# Designing an antibody Fv against flavodoxin

The surface this antibody covers on flavodoxin from Megasphaera elsdenii is made mostly of loops. One stretch of the target carries small polar side chains, another is rich in acidic ones, and a third sets aromatic rings among glycines. Neighboring strands and helices complete the patch.

The target sequence is: MVEIVYWSGTGNTEAMANEIEAAVKAAGADVESVRFEDTNVDDVASKDVILLGCPAMGSEELEDSVVEPFFTDLAPKLKGKKVGLFGSYGWGSGEWMDAWKQRTEDTGATVIGTAIVNEMPDNAPECKELGEAAAKA

The starting heavy and light variable domains are: VH: QVQLVQSGAEVKKPGASVKVSCKASGYTFRYVATNWMRQAPGQGLEWMGWITPFRNRTTYADKFQGRVTFTLDTSISTAYMELSRLRSDDTAVYYCARIILENSGRPDYWGQGTLVTVSS VL: DVVMTQSPLSLPVTLGQPASISCRSSQSLLNRHGKSNLHWYLQKPGQSPQLLIYLNSKRFSGVPDRFSGSGSGTDFTLKISRVEAEDVGVYYCMQGFHSLLTFGQGTKLEIK

Here is the predicted structure of the unmutated complex.
């Protein structure tokens, strides 16, 4: 079971979550997708393969009212987990994702991949690749 | 039905300050930055900076650093620009405009503009 | 600092004829996904600027399909396939990729 957990402000990261979910299903694995607001840290931490999605906000940072607190509480529970990260960006070149990947690796998790898209995903090979990697993990 | 409505024209003396308001409607204020531009008579557009409700972060263009202050009142969806120590070459139309935080840095909807005249 | 240079600065055009405006950036506007972060605005007489084209080639809501953008990286062109009277105004290219927003000088389009 692959667990996708995401936050989306304008729908770009939600569109990525949908493409990743489709790729996991096409690869023959069970998947569920939920918003950060609609789950909790303990339920997410119970999964073996976890995909987390958040767009770049402000000056290349995570969303700070929902995602940052959730990830802060989740991080101690990620040791030995397989984690993928995804999100859309507008300004910059993906610096928030580089930092998020490092934070996730520092927990003792294995980062199985990342996927980023500039604004709306109209051709998102990284989303397909991440979904396929998650299905094999 | 995205709208940005600015306060009315102002006449100021050199050395004074001016505060221009920009009231927004038709969108979620938390997900946008409010940008400020100005246009001197017969001249092109000049970016002054932006403010975001995310930690109330501001970025000021170097030319205006130390003279301009951006603030927000999220309870009434209003952004403010205050320019101090006015000079005659600050005479311009001042615009607010929104940038969606998840998009590249581009203003999509603009206010109607506020003429500020600085004369001795 | 990114410098945006437009040409021509004045563009008289006959109604119904095509128009073309050039914009050059002093630095590449190409992001890691191959999109050019170049935007076009029209300021009609007495009005505030309006977004026409974003990300080089995408038309903003309500913009007629006679407007198109092309180019990549540093060299960009706005085209109007057939100029109409409502197209009169000043056209600006703009970048927001390199943290500070910078505009071109403007191109004044007039009907001759």
């Amino acid at each position: 079971m692959v667990e996708i957990v995401y936050w989306s402000g304008t729908g770009n990261t939600e569109a990525m979550a949908n493409e990743i979910e489709a790729a996991v299903k096409a690869a023959g694995a069970d998947v569920e997708s939920v918003r950060f607001e609609d789950t909790n840290v303990d339920d997410v931490a119970s999964k073996d393969v976890i995909l987390l999605g958040c767009p770049a906000m402000g000056s290349e940072e995570l969303e700070d009212s929902v995602v940052e607190p959730f990830f802060t509480d989740l991080a101690p529970k990620l040791k030995g987990k397989k984690v993928g990260l995804f999100g859309s960006y507008g300004w910059g070149s993906g610096e928030w994702m580089d930092a998020w990947k490092q934070r996730t690796e520092d927990t003792g998790a294995t980062v199985i991949g990342t996927a980023i898209v500039n604004e709306m995903p109209d051709n998102a090979p990284e989303c397909k690749e991440l979904g396929e990697a998650a299905a094999k993990a | 039905q995205v709208q940005l409505v600015q306060s009315g024209a102002e006449v100021k003396k050199p050395g004074a300050s001016v505060k221009v308001s920009c009231k927004a409607s038709g969108y979620t204020f938390r997900y946008v930055a409010t940008n400020w531009m100005r246009q001197a008579p017969g001249q092109g557009l000049e970016w002054m900076g932006w403010i975001t409700p995310f930690r109330n972060r501001t970025t000021y263009a170097d030319k205006f650093q130390g003279r301009v202050t951006f603030t927000l009142d999220t309870s009434i969806s209003t952004a403010y620009m205050e320019l101090s120590r006015l000079r005659s070459d600050d005479t311009a139309v001042y615009y607010c405009a929104r940038i969606i935080l998840e998009n590249s840095g581009r203003p999509d909807y603009w206010g109607q503009g506020t003429l500020v005249t600085v004369s001795s | 600092d990114v410098v945006m240079t437009q040409s021509p600065l004045s563009l008289p055009v006959t109604l119904g004829q095509p128009a073309s405006i050039s914009c050059r950036s002093s630095q590449s506007l190409l992001n890691r996904h191959g999109k050019s972060n170049l935007h076009w605005y029209l300021q009609k007489p007495g009005q505030s600027p309006q977004l026409l084209i974003y990300l080089n080639s995408k038309r903003f809501s309500g913009v007629p399909d006679r407007f198109s953008g092309s180019g990549s990286g540093t060299d960009f062109t706005l085209k109007i396939s057939r100029v109409e009277a409502e197209d009169v105004g000043v056209y600006y290219c703009m970048q927001g990729f390199h943290s500070l927003l910078t505009f071109g000088q403007g191109t004044k389009l007039e009907i001759k």

Residues are numbered sequentially along each chain, not by an antibody numbering scheme. All structures and binding effects here are computed predictions, and none is an experimental finding. Each trial applies its swaps to the current lead, the best design so far, and is compared with it.

Trial 1. With asparagine in place of heavy Arg106 in CDR-H3 and isoleucine in place of light Ser99 in CDR-L3, the design is expected to be a weaker binder. One swap removes a positive charge and the other trades a hydroxyl for hydrophobic bulk. Neither design can be placed reliably on the target, so contacts offer no explanation, and the starting design stays.

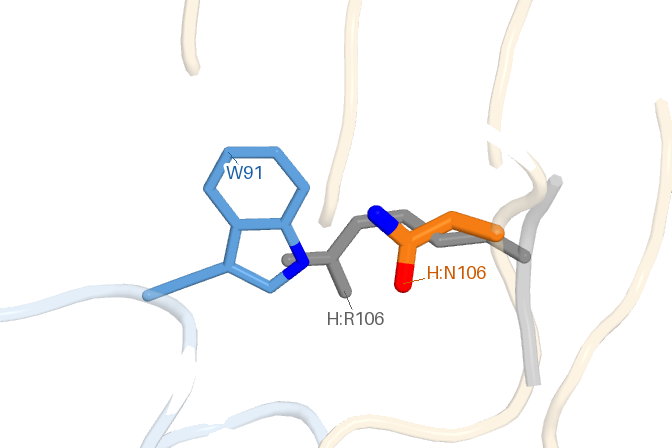
Asparagine in place of heavy Arg106 near target Trp91, with the old binder laid onto the new pose, the old side chain gray, the new one orange and the target blue. Throughout, dashed lines are the polar contacts of just the one model drawn; the text follows the consensus of the predictions, so the two can differ.

Trial 2. Asparagine in place of heavy Arg30, in CDR-H1, leaves predicted binding about the same. The binding geometry is uncertain with or without this positive charge, and the swap is not kept.

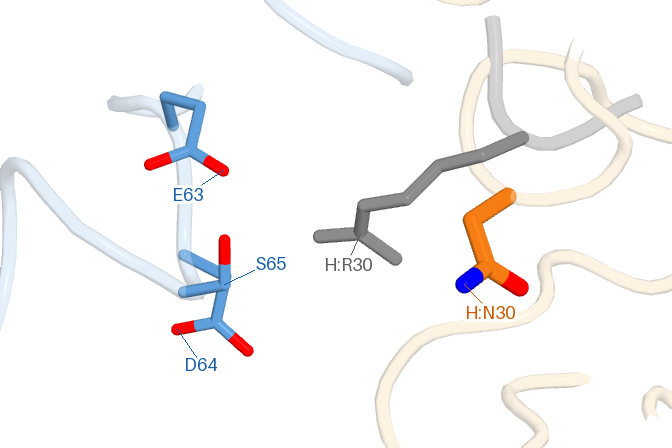
Asparagine in place of heavy Arg30, with target Glu63, Asp64 and Ser65.

Trial 3. Serine goes in place of heavy Asn103 in CDR-H3, and the predicted effect is negative. Serine is still polar but has a shorter reach. Without a dependable pose, the loss cannot be traced to a contact, and asparagine stays.

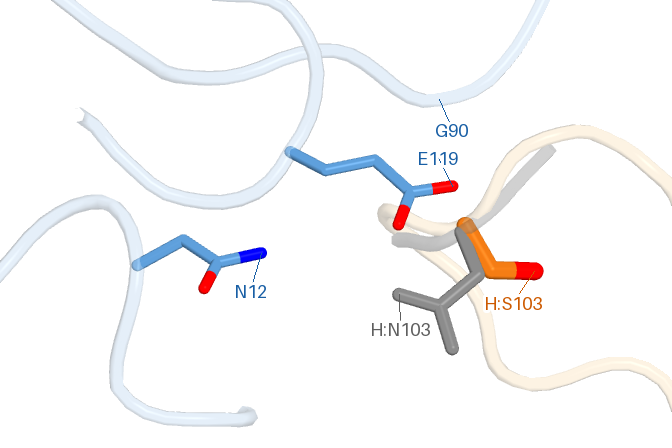
Serine in place of heavy Asn103, with target Asn12, Gly90 and Glu119.

Trial 4. Valine in place of light Arg32, in CDR-L1, is superior by the score. The binder now settles into a defined pose, where valine rests against target Ser93 and hydrogen bonds to it through its own backbone. That bond does not require valine, and the arginine's earlier contacts are unknown, so the cause of the gain is unclear. This design becomes the current lead.

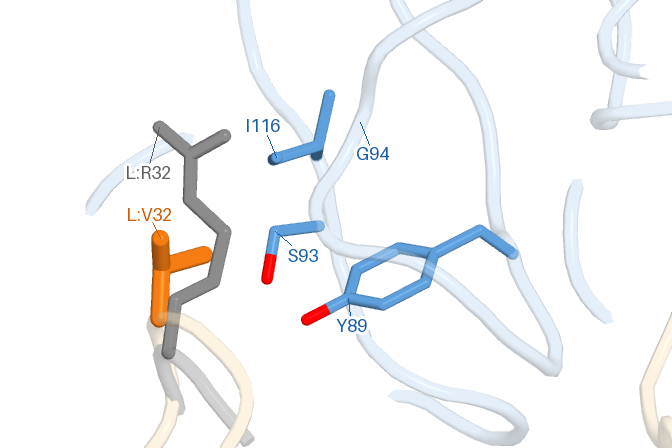
Valine in place of light Arg32, with target Tyr89, Ser93, Gly94 and Ile116.

Trial 5. Isoleucine in place of heavy Trp50 in CDR-H2, together with tyrosine in place of heavy Ile100 in CDR-H3, has a strongly negative predicted effect. In the current lead, heavy Trp50 lies against target Trp91 and heavy Ile100 only grazes target Thr10. After the swaps, the pose becomes uncertain. Losing an aromatic contact or crowding CDR-H3 could each be responsible, and both swaps are dropped.

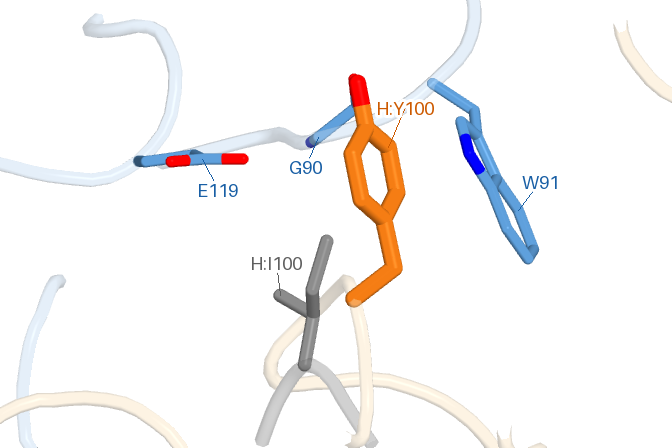
Tyrosine in place of heavy Ile100 near target Gly90, Trp91 and Glu119, with the old binder laid onto the new pose.

Trial 6. A design with glutamine in place of heavy Glu102 and tyrosine in place of heavy Asn103 is expected to be a stronger binder. Glutamine keeps the hydrogen bonds to the backbone of target Gly9 and Thr10 but loses those to the Thr10 and Thr13 side chains. It adds contact with target Gly9 and Met57 and a backbone bond to Gly90. Tyrosine gives up asparagine's bonds to target Thr10 and Asn12 and lies against Thr10 and Glu119. Elsewhere, heavy Tyr31 gains target Met57 and Glu63, while heavy Trp50 leaves target Trp91. The added packing may outweigh the lost bonds, and both CDR-H3 swaps carry forward.

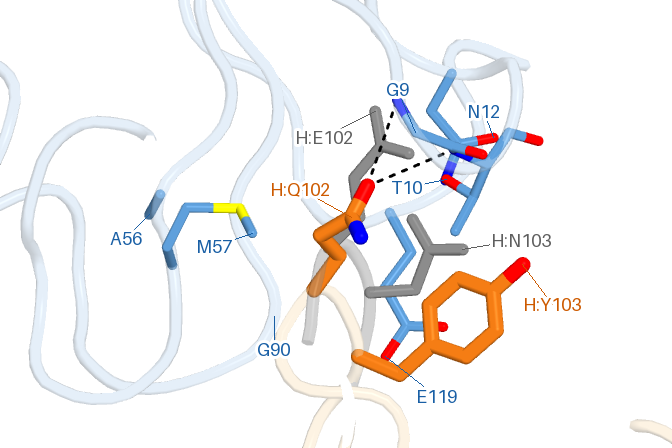
Glutamine in place of heavy Glu102 and tyrosine in place of heavy Asn103, with target Gly9, Thr10, Asn12, Met57 and Glu119.

Trial 7. Asparagine in place of heavy Tyr103 is about level by the score. It still touches target Glu119 but no longer Thr10. A salt bridge forms between light Lys58 and target Asp122, while one between heavy Arg55 and target Glu68 disappears. The tie suggests that the ring contributes little to the previous gain, though tyrosine remains in the current lead.

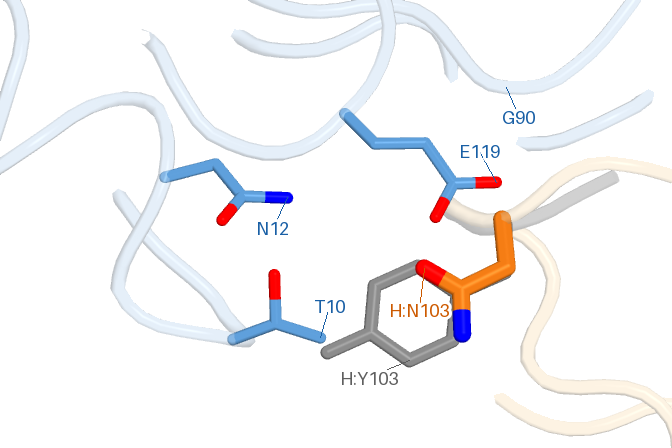
Asparagine in place of heavy Tyr103, with target Thr10, Asn12, Gly90 and Glu119.

Trial 8. For asparagine in place of heavy Ser104, in CDR-H3, the predicted effect is negative. Serine hydrogen bonds to target Glu119 through both its backbone and its hydroxyl. Asparagine instead bonds to the backbone of target Gly58 and leans on Trp91, which loses its contact with heavy Ile99. The new contacts apparently do not repay the old ones, so serine stays.

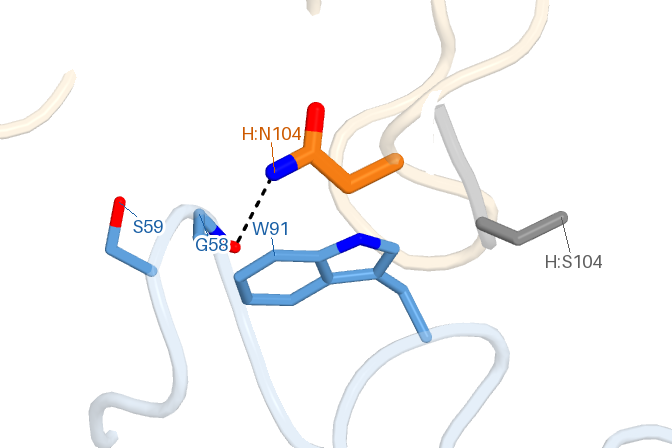
Asparagine in place of heavy Ser104 near target Gly58, Ser59 and Trp91, with the old binder laid onto the new pose.

Trial 9. Arginine in place of light Val32 and phenylalanine in place of light Ser99 make a design that is superior by the score. Valine touches only target Ser93, whereas arginine also bonds to that residue's backbone, reaches Ile116 and forms a salt bridge with Asp98. The serine has no lasting partner, but phenylalanine meets target Ser59 and Trp91. Light Asn31 and His33 also gain contacts with target Tyr89. Charge pairing and aromatic packing are both plausible contributors, and both swaps are kept.

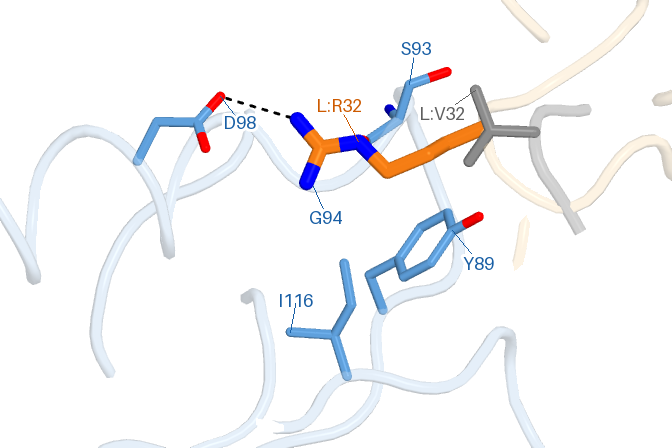
Arginine in place of light Val32, with target Tyr89, Ser93, Asp98 and Ile116.

Trial 10. With lysine in place of heavy Thr58 in CDR-H2 and glutamate in place of heavy Gln102, the predicted effect is positive. Glutamate retains glutamine's contacts and adds a hydrogen bond to the side chain of target Thr10, although light Arg32 loses its bridge to target Asp98. Neither residue at heavy 58 holds a steady contact, but lysine's charge may suit this acidic target from a distance. The two effects cannot be separated, and the pair joins the current lead.

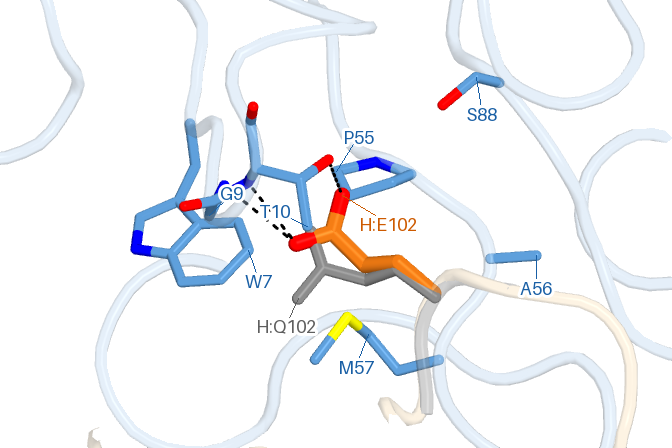
Glutamate in place of heavy Gln102, with target Gly9, Thr10, Pro55 and Met57.

Trial 11. Given lysine in place of heavy Tyr31 in CDR-H1 and tyrosine in place of heavy Arg55 in CDR-H2, the antibody is expected to be a much weaker binder. Heavy Tyr31 sits against target Trp7, Met57 and Glu63 and hydrogen bonds to Glu63 and Ser65. Heavy Arg55 forms salt bridges with target Glu61 and Glu68. Replacing both leaves no reliable pose, perhaps because two grips on the same acidic stretch go at once. Neither swap is kept.

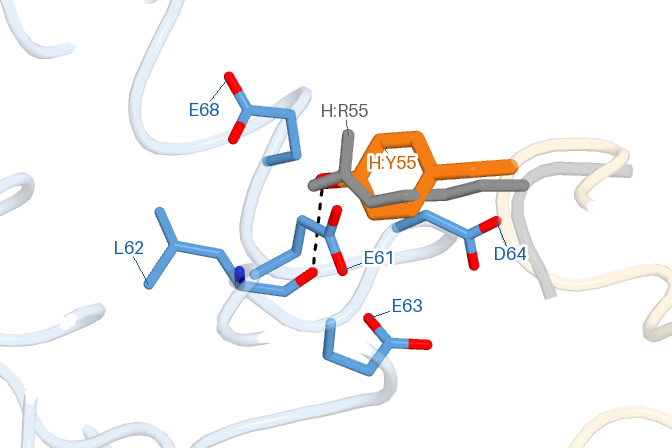
Tyrosine in place of heavy Arg55, with target Glu61, Leu62, Asp64 and Glu68.

Trial 12. Arginine in place of heavy Tyr103 is probably inferior by the score. It preserves the backbone bond to target Trp91 and the contact with Glu119, but loses Thr10 and makes no salt bridge. Heavy Leu101 also loses its backbone bond with target Gly58. The added charge seems to earn nothing here, and tyrosine stays.

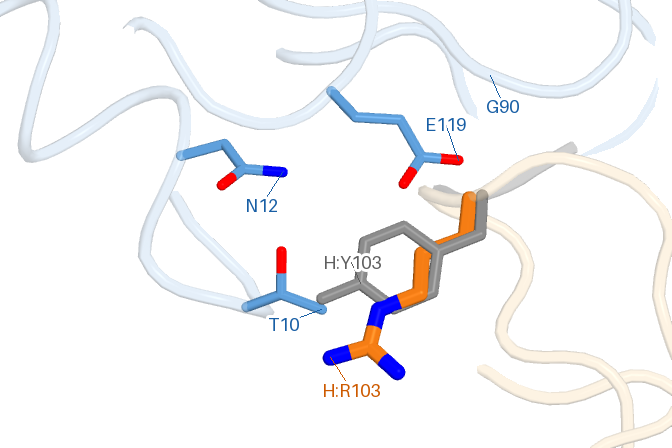
Arginine in place of heavy Tyr103, with target Thr10, Asn12, Gly90 and Glu119.

Trial 13. Proline goes in place of heavy Glu102 and methionine in place of heavy Gly105, and the predicted effect is strongly negative. Glutamate's hydrogen bonds to target Gly9, Thr10 and Gly90 vanish, leaving proline touching only Met57. Methionine presses on target Trp91, which glycine merely brushes. Proline lacks both a polar side chain and a backbone NH, which could explain the loss, but replacing a flexible glycine may also distort CDR-H3. Both swaps are discarded.

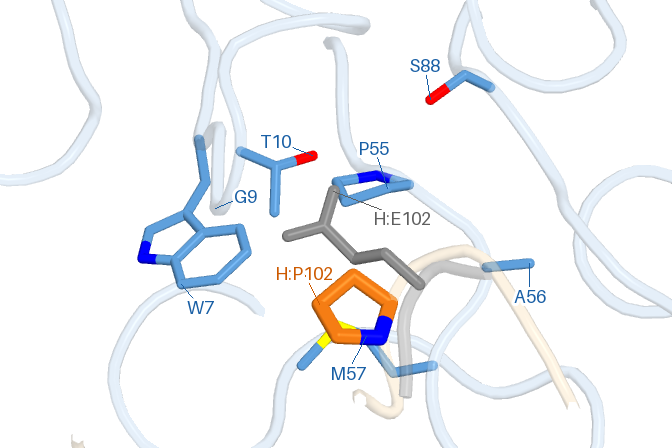
Proline in place of heavy Glu102, with target Gly9, Thr10, Pro55 and Met57.

Trial 14. The combination of serine in place of heavy Ile99 and proline in place of heavy Arg106 is far inferior by the score. Serine loses isoleucine's hydrophobic contact with target Trp91. Proline touches that ring but gives up arginine's salt bridge with target Glu119, which also loses its bond to the backbone of heavy Ser104. Changes on both flanks of CDR-H3 may reshape the loop, and the current lead stands.

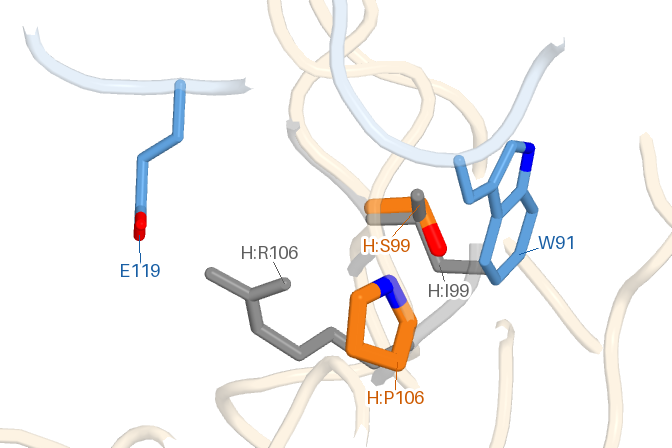
Proline in place of heavy Arg106 and serine in place of heavy Ile99, with target Trp91 and Glu119.

Trial 15. Asparagine in place of heavy Tyr103, now beside heavy Glu102, has a roughly neutral predicted effect. Contact with target Glu119 survives, while the Thr10 contact and the backbone bond to Trp91 go. Light Arg32 and Lys58 gain salt bridges as heavy Arg55 loses one, so the changes may offset each other. Tyrosine is retained.

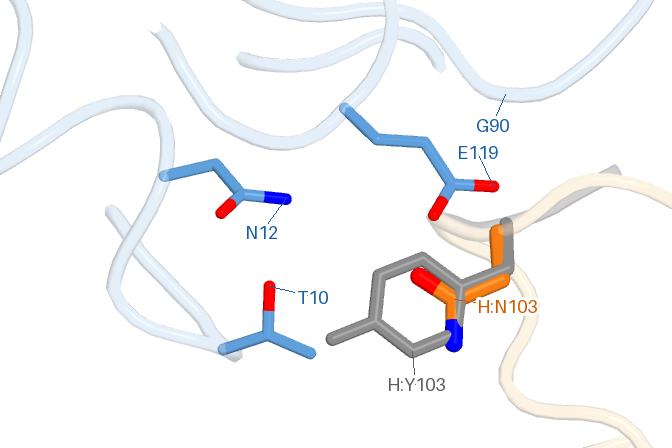
Asparagine in place of heavy Tyr103, shown with target Thr10, Asn12, Gly90 and Glu119.

Trial 16. With tyrosine in place of heavy Arg55 and glutamine in place of heavy Glu102, the design is expected to be a far weaker binder. Tyrosine keeps arginine's packing and its hydrogen bonds to target Leu62 and Asp64, but cannot form the salt bridges with Glu61 and Glu68. Glutamine loses the bonds to target Gly9 and Gly90. Since earlier leads tolerate glutamine here, the missing positive charge is the likelier cause, though it is not tested alone. Both swaps are dropped.

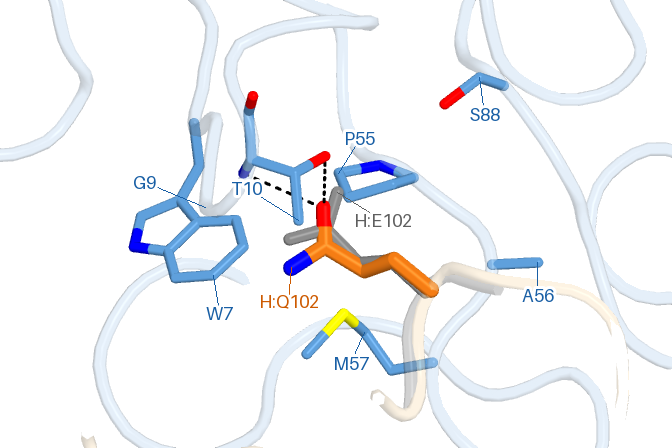
Glutamine in place of heavy Glu102, with target Gly9, Thr10, Pro55 and Met57.

Trial 17. Isoleucine in place of light Leu30 in CDR-L1 and tyrosine in place of light Phe99 leave the design about even by the score. Light 30 has no steady target contact in either form. Tyrosine keeps the ring against target Ser59 and Trp91 and adds a hydrogen bond to the Ser59 backbone. That bond may only repay the cost of taking a hydroxyl out of water, and the current lead is unchanged.

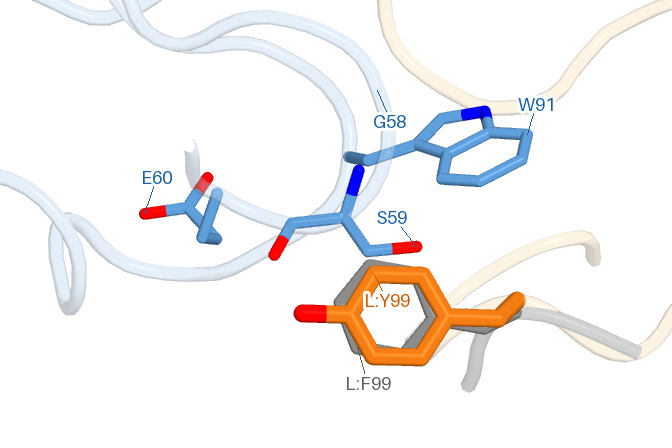
Tyrosine in place of light Phe99, with target Gly58, Ser59, Glu60 and Trp91.

Trial 18. Tyrosine in place of heavy Ser104 has a positive predicted effect. Serine's bonds to target Glu119 give way to a ring lying against Gly58, Ser59 and Trp91. Light Gly96 gains a backbone bond to target Trp91 as light Phe99 loses touch with it, and light Arg32 regains its bridge to target Asp98. Asparagine reaches the same area in trial 8 and fares worse, which suggests that a broad aromatic face makes the trade worthwhile. The swap is kept.

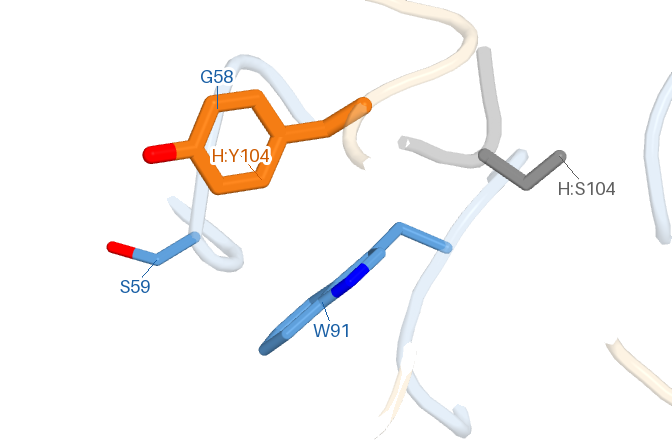
Tyrosine in place of heavy Ser104 near target Gly58, Ser59 and Trp91, with the old binder laid onto the new pose.

The design from trial 18 is the best overall. It has a confidently modelled interface and is expected to be a far stronger binder than the start. It differs from the start at heavy Lys58, Tyr103 and Tyr104 and at light Phe99, since heavy Glu102 and light Arg32 have returned to their original identities.

Its sequence is: VH: QVQLVQSGAEVKKPGASVKVSCKASGYTFRYVATNWMRQAPGQGLEWMGWITPFRNRKTYADKFQGRVTFTLDTSISTAYMELSRLRSDDTAVYYCARIILEYYGRPDYWGQGTLVTVSS VL: DVVMTQSPLSLPVTLGQPASISCRSSQSLLNRHGKSNLHWYLQKPGQSPQLLIYLNSKRFSGVPDRFSGSGSGTDFTLKISRVEAEDVGVYYCMQGFHFLLTFGQGTKLEIK

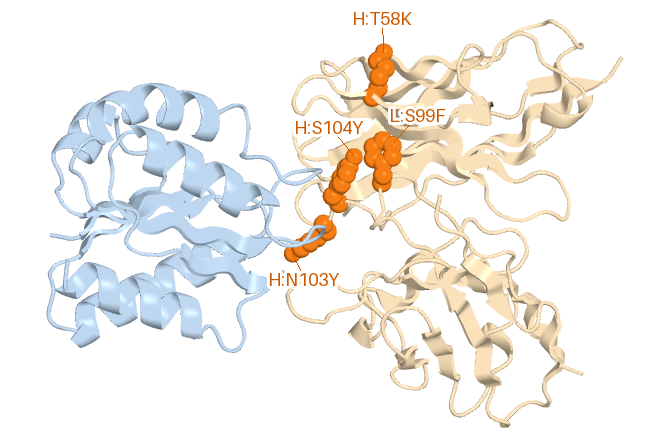
The whole final complex, with the target pale blue, the binder pale orange and the side chains that differ from the start as orange spheres.

Against this target, the predictions favor positive side chains facing the acidic residues. Heavy Arg55 pairs with target Glu61 and Glu68, heavy Arg57 with target Glu61, heavy Arg30 with target Asp64, heavy Arg106 with target Glu119, and light Arg32 with target Asp98. The backbone of target Gly9 and Thr10 instead calls for a hydrogen bond acceptor at heavy 102, either glutamate or glutamine.

The predictions also favor aromatic rings over the loops. Heavy Tyr31 and Phe54 cover target Met57 and Glu63, heavy Tyr104 and light Phe97 meet target Trp91, and light His33 lies along target Tyr89 and Ile116 to Asn118. Of these, only heavy Tyr104 has the support of a swap made alone. There is some freedom at light 99, where phenylalanine and tyrosine look similar, and at heavy 103, which accepts tyrosine or asparagine.

The single swaps to avoid are asparagine at heavy 104 and serine, or probably arginine, at heavy 103. The largest predicted losses all come from paired swaps, so the blame is less certain. They argue against removing the charge of heavy Arg55, putting proline into CDR-H3, or replacing heavy Trp50 while enlarging heavy Ile100.